Designing a nanobody against a DUF5615 domain-containing protein

The starting design was a 122-residue nanobody that sat against a DUF5615 domain-containing protein from an Armatimonadota bacterium, mainly through its third binding loop, CDR3. Every structure and binding effect described here was computed, not measured.

Target sequence: MQILADHCVPVATIEALRAAGLTVHRLADVAGASMADARVAELAASRGWLLLTADRDFRLGVTYHRRQHPGVVLLRDVQTHRDAVHRRLVRLLRRPPKRLASGIAVVDRRSCRLTRTG

Starting nanobody: QVQLQESGGGLVQAGGSLRLSCAASGNTNNIAFTGWYRQAPGKERELVAGISSRGRTYYADSVKGRFTISRDNAKNTVYLQMNSLKPEDTAVYYCAVWRWLDSGGSDLALYWGQGTQVTVSS

Numbering is sequential along each chain, with no antibody scheme applied. In CDR3, Leu108 and Leu110 made backbone hydrogen bonds with the target's C-terminal stretch, at Arg116 and Gly118. Binder Trp98 rested on target Ile104, Trp100 covered target Leu74 and Val106, and Asp107 paired with two target arginines. From CDR2, Arg54 formed a salt bridge with target Asp57. Each mutant was made from, and compared with, the best design so far, called the parent.

1. Against the target, the Asp107Tyr mutant was predicted to perform worse than the parent. The CDR3 aspartate had formed salt bridges with target Arg113 and Arg116. Tyrosine lay against Arg113 and hydrogen-bonded to it, but a neutral ring cannot supply a countercharge, which probably explained the decline.

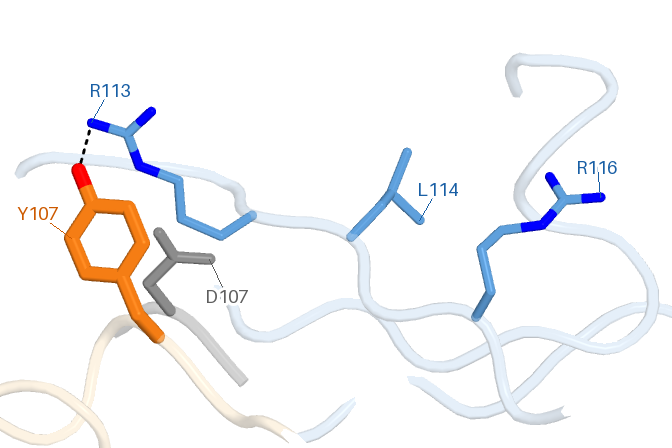
Asp107Tyr beside target Arg113, Leu114 and Arg116, with the old side chain gray, the new one orange and target residues blue. Dashes in these pictures mark polar contacts in a single prediction; some don't hold up in repeat predictions, and the text doesn't count them.

2. The takeaway for Ser52Gly, in CDR2, was that predicted binding deteriorated. Serine and glycine both only grazed target Asp57. Elsewhere, binder Phe33 met target Arg59, while binder Leu47 left target Val62. The local contacts offered no clear explanation, though glycine may have loosened the loop.

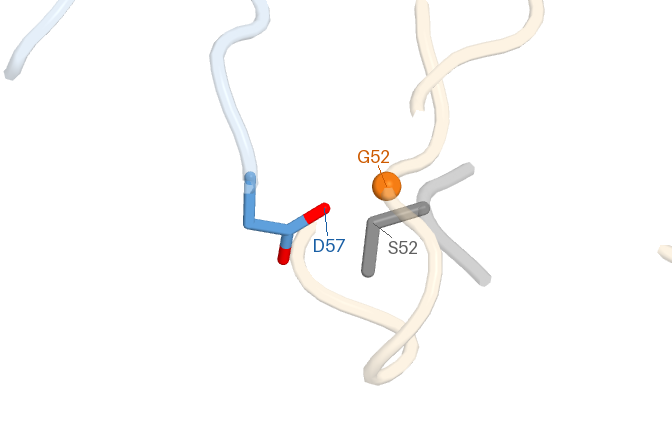
Ser52Gly beside target Asp57.

3. When Gly105Ala was introduced into the parent, computed binding declined. This CDR3 position kept its backbone hydrogen bond to target Arg76, and binder Phe33 gained contact with target Arg59, so the contacts did not account for the result. The loop may have preferred a backbone shape that glycine adopts more easily.

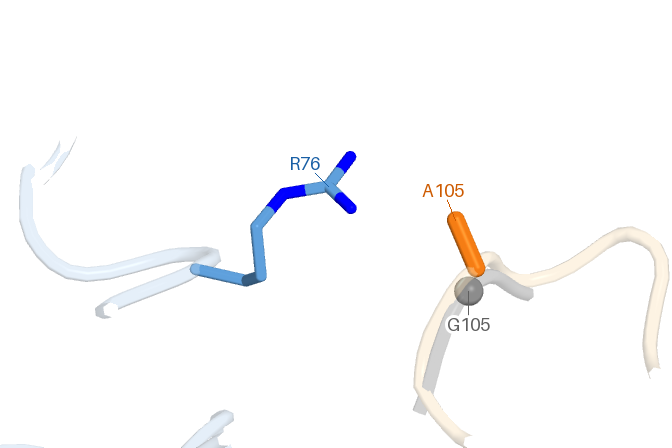
Gly105Ala next to target Arg76.

4. Following Trp100Leu, the binder was expected to bind far less tightly. The CDR3 tryptophan had spanned Leu74 and Val106 on the target's strands. Leucine kept Leu74 and reached target Arg56 but lost Val106. Despite new contacts from binder Leu101 and Leu108, the smaller side chain seemed a poor substitute for a broad ring on this hydrophobic patch.

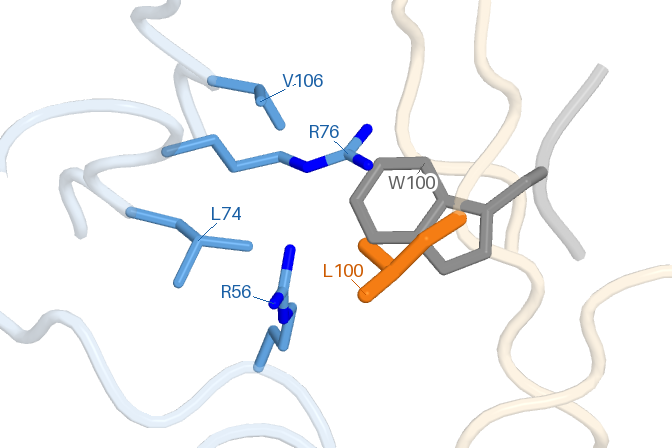
Trp100Leu among target Arg56, Leu74, Arg76 and Val106.

5. The form carrying both Phe33Arg and Ser106Arg was predicted to grip the target more tightly, and it became the parent. Both original residues had only brushed the target. In CDR1, Arg33 now lay against target Phe58, as did binder Ala32. In CDR3, Arg106 formed salt bridges with target Asp77 and Asp108, despite the like charge of target Arg109 nearby. Binder Leu101 and Leu108 also settled against target Arg116 and Ile104, respectively. Charge pairing plausibly helped, but this mutant alone could not divide the credit.

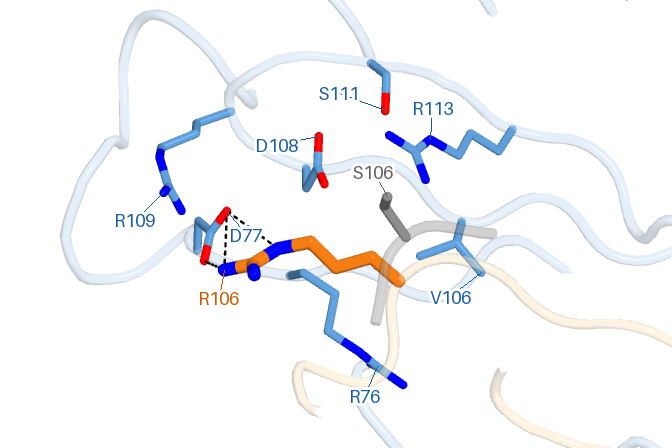
Ser106Arg with target residues including Asp77, Asp108 and Arg109.

6. With Gly104Trp and Gly105Trp, the prediction was that the binder might well bind far less avidly. Both CDR3 glycines had sat by target Arg76, with Gly105 hydrogen-bonding to it through the backbone. The mutant could not be placed reliably on the target. Two bulky rings may have crowded or reshaped the loop, though neither could be blamed individually.

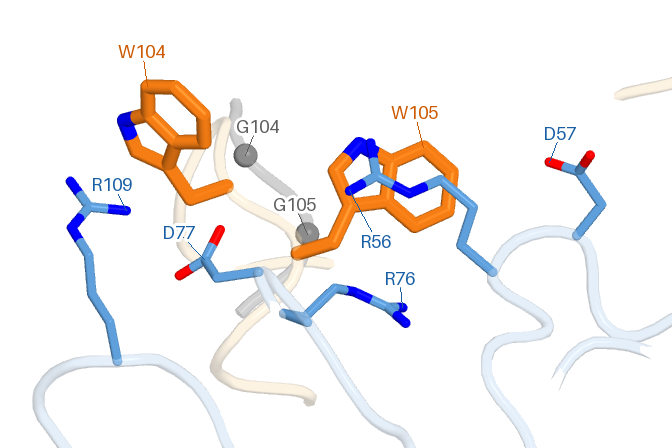
Gly104Trp and Gly105Trp laid onto the parent's pose, near target Arg56, Arg76 and Asp77.

7. The Leu110Asn mutant performed worse than the parent in the prediction. The backbone hydrogen bonds from this CDR3 position to target Arg116 and Gly118 survived, but the side chain traded contact with target His65 for Thr115. This suggested that leucine's nonpolar side chain contributed something beyond the backbone pairing.

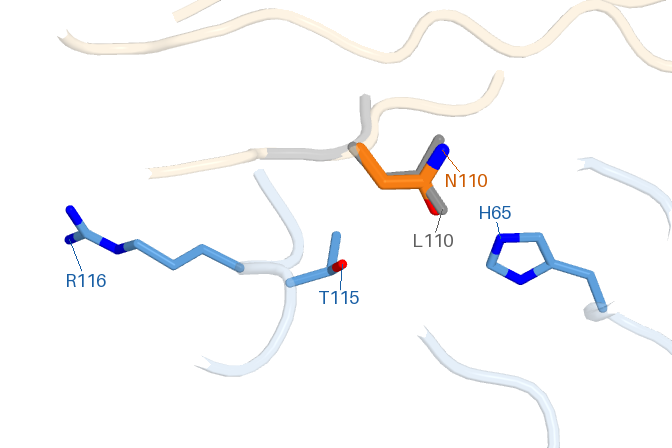
Leu110Asn with target His65, Thr115 and Arg116.

8. For Leu101Arg with Ala109Arg, both in CDR3, the upshot was that modelled binding deteriorated. Leu101 had leaned on target Arg116, whereas its replacement found no lasting partner, and binder position 109 remained peripheral. Target Arg116 also lost its salt bridge with binder Asp107 and its backbone bonds with Leu108 and Leu110. Added positive charge near that arginine may have pushed the two segments apart.

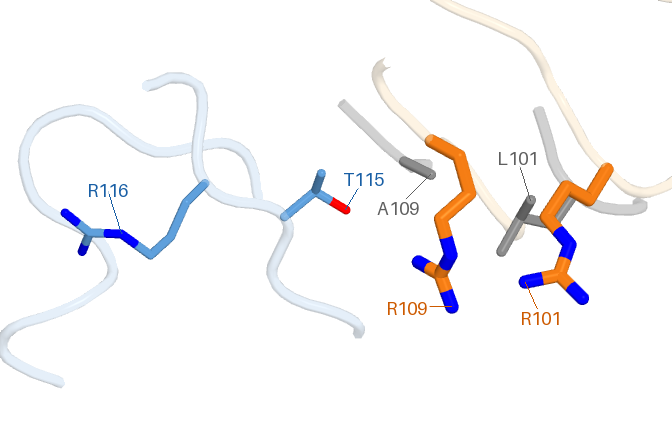
Leu101Arg and Ala109Arg near target Thr115 and Arg116.

9. When Leu108Tyr was introduced, predicted binding fell steeply. This CDR3 leucine had nestled against target Phe58 and Ile104 while its backbone paired with target Arg116. No dependable model of the mutant complex emerged, but a longer, rigid ring with a polar tip probably fitted that hydrophobic site badly.

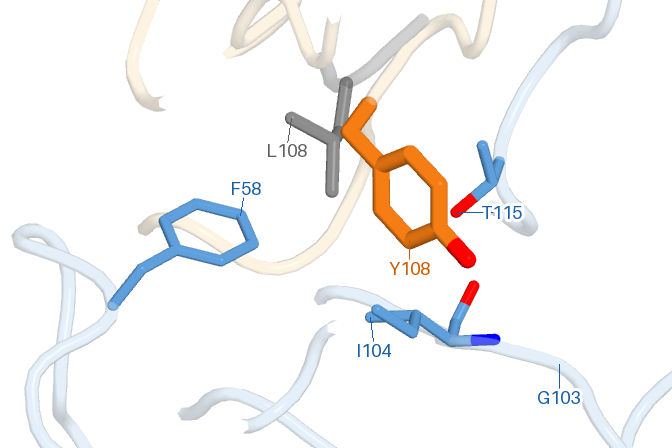
Leu108Tyr laid onto the parent's pose, with target Phe58, Gly103, Ile104 and Thr115.

10. Following Arg33Thr, the binder was expected to hold the target much less tightly. Threonine hydrogen-bonded to the backbone of target Asp57 and touched target Val62, but both it and binder Ala32 lost target Phe58. Farther away, binder Arg106 lost its salt bridge with target Asp77. The long arginine apparently helped seat CDR1 in a way that a short polar residue could not.

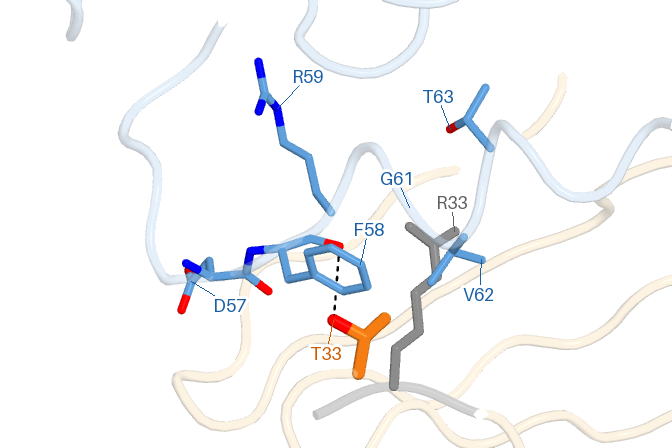
Arg33Thr with target residues including Asp57, Phe58 and Val62.

11. The form combining Arg106Thr and Leu108Ile was computed to grip far less tightly, and its position on the target was uncertain. Threonine could not reproduce the salt bridges to target Asp77 and Asp108, while isoleucine, branched nearer the backbone, may have fitted differently against target Phe58 and Ile104. Either mutation, or both, could have been responsible.

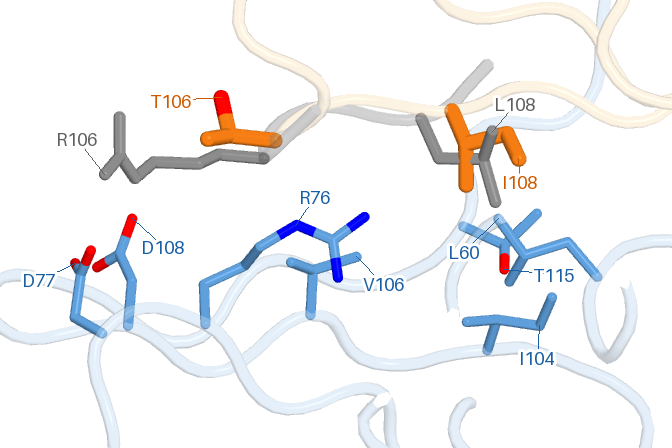
Arg106Thr and Leu108Ile with target residues including Asp77, Ile104 and Asp108.

12. With Tyr58His in CDR2 and Leu110Glu in CDR3, the binder was predicted to bind much less avidly. Tyr58 had only skimmed target Ala38 and Glu42, and histidine made no consistent contact. Glu110 kept the backbone bonds but, like asparagine earlier, exchanged target His65 for Thr115. Binder Ala32, Arg33 and Trp98 all lost target Phe58, a likely cost that could not be assigned to either mutation alone.

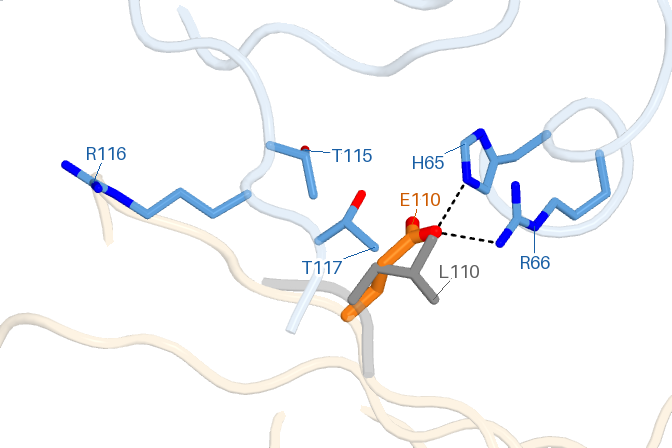
Leu110Glu with target residues including His65, Thr115 and Arg116.

13. Against the target, the Ser52Arg mutant was predicted to fare far worse than the parent. Serine had made only glancing contact with target Asp57, and although arginine offered an opposite charge, no trustworthy bound arrangement was found. Together with the glycine result, this suggested that the position needed a side chain but had little room for a large one.

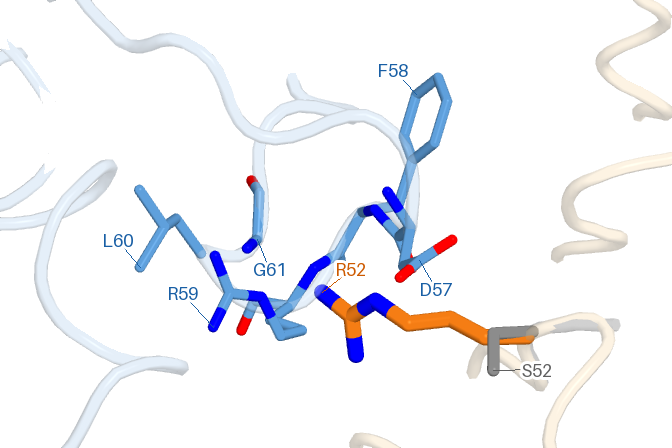
Ser52Arg laid onto the parent's pose, beside target Asp57 through Gly61.

14. The takeaway for Arg106Asp was that computed binding deteriorated sharply. The mutation put a negative charge where arginine had bridged target Asp77 and Asp108. Repulsion among the aspartates was the natural inference, although the mutant complex was too uncertain to inspect.

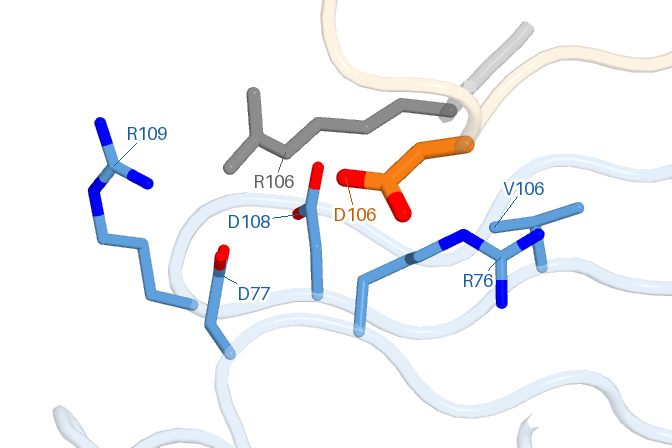
Arg106Asp laid onto the parent's pose, near target Asp77, Asp108 and Arg109.

15. When Arg106Ser restored the original residue, predicted binding declined. Serine gave up both salt bridges and scarcely reached the target, while binder Trp98 lost target Phe58 and binder Leu101 lost target Arg116. Because Arg33 stayed in place, this mutant isolated Arg106 and showed that it contributed in its own right, probably through its charge and reach.

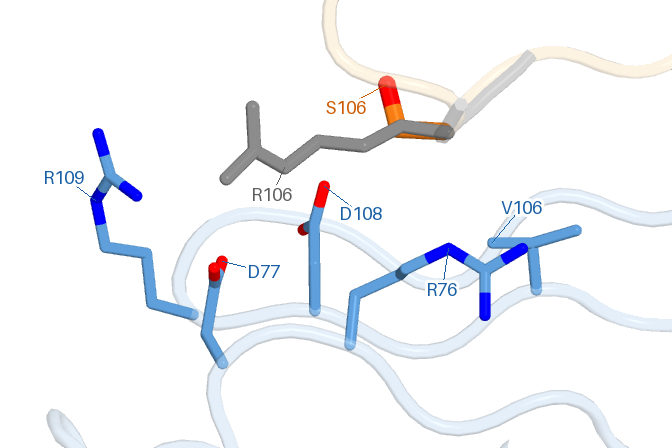
Arg106Ser with target Arg76, Asp77, Val106, Asp108 and Arg109.

16. Following Asp107Ile, the binder was expected to bind far less tightly. Aspartate had paired with target Arg113 and Arg116, and with isoleucine there the nanobody had no well-defined placement. Both tyrosine and isoleucine removed the charge, but tyrosine could still hydrogen-bond, which perhaps explained its milder effect in the earlier parent.

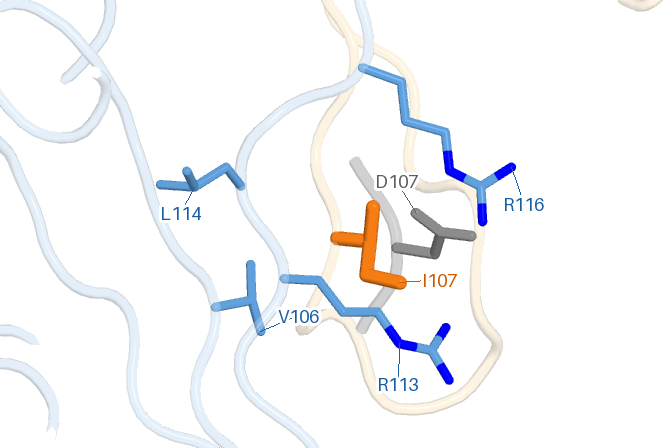
Asp107Ile laid onto the parent's pose, with target Val106, Arg113, Leu114 and Arg116.

17. The Arg56Trp form of the binder was predicted to grip the target more tightly, and the mutation was kept. Both residues at this CDR2 position lay against target Arg59. Tryptophan replaced a like charge with an aromatic face, which plausibly suited that arginine better. Elsewhere, binder Arg33 reached target Gly61, framework Glu44 met target Arg67, and binder Ser52 hydrogen-bonded to the backbone of target Asp57.

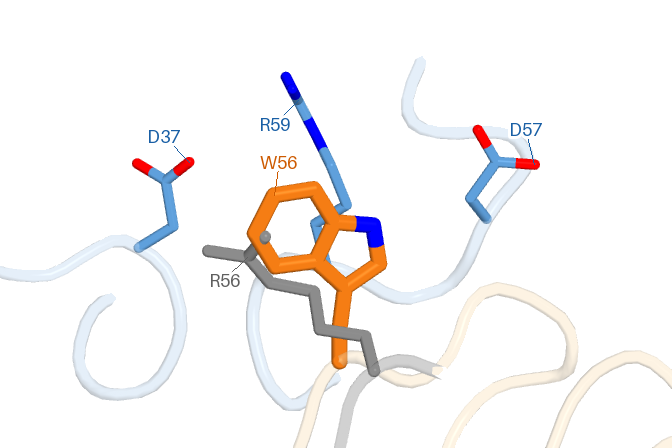
Arg56Trp with target Asp37, Asp57 and Arg59.

The best design overall carried Phe33Arg, Arg56Trp and Ser106Arg. Its predicted binding was far better than that of the starting design, and its interface was modelled with confidence.

Final nanobody: QVQLQESGGGLVQAGGSLRLSCAASGNTNNIARTGWYRQAPGKERELVAGISSRGWTYYADSVKGRFTISRDNAKNTVYLQMNSLKPEDTAVYYCAVWRWLDSGGRDLALYWGQGTQVTVSS

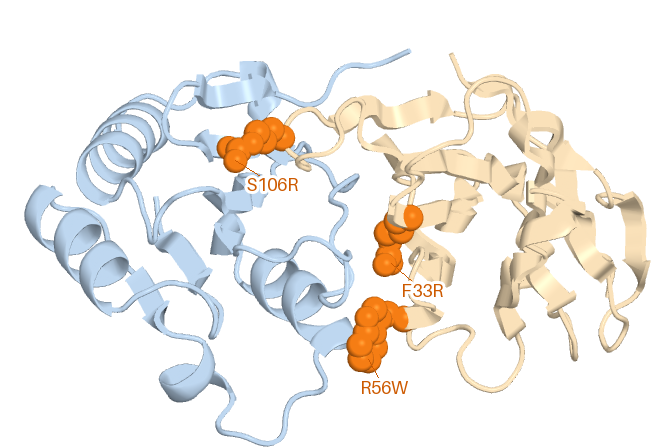
The whole final complex, with the target pale blue, the binder pale orange and side chains that differ from the start as orange spheres.

Against this target, the predictions favored a CDR3 that paired its backbone with target Arg116 and Gly118 and covered the hydrophobic surface formed by target Phe58, Leu74, Ile104 and Val106. On the binder, that meant a broad aromatic ring at 100 and leucines at 108 and 110. They also favored neighboring opposite charges: Arg106 for target Asp77 and Asp108, and Asp107 beside target Arg113 and Arg116, although the final model showed Asp107 only resting against Arg113. Outside CDR3, they preferred a long arginine at 33 against target Phe58, a small serine at 52, and tryptophan at 56 against target Arg59.

The predictions disfavored removing the binder's charge at 106 or 107, reversing it at 106, shrinking Trp100, enlarging Leu108 and making position 110 polar. They also argued against adding bulk to the glycine pair at 104 and 105, and against placing arginines together at 101 and 109.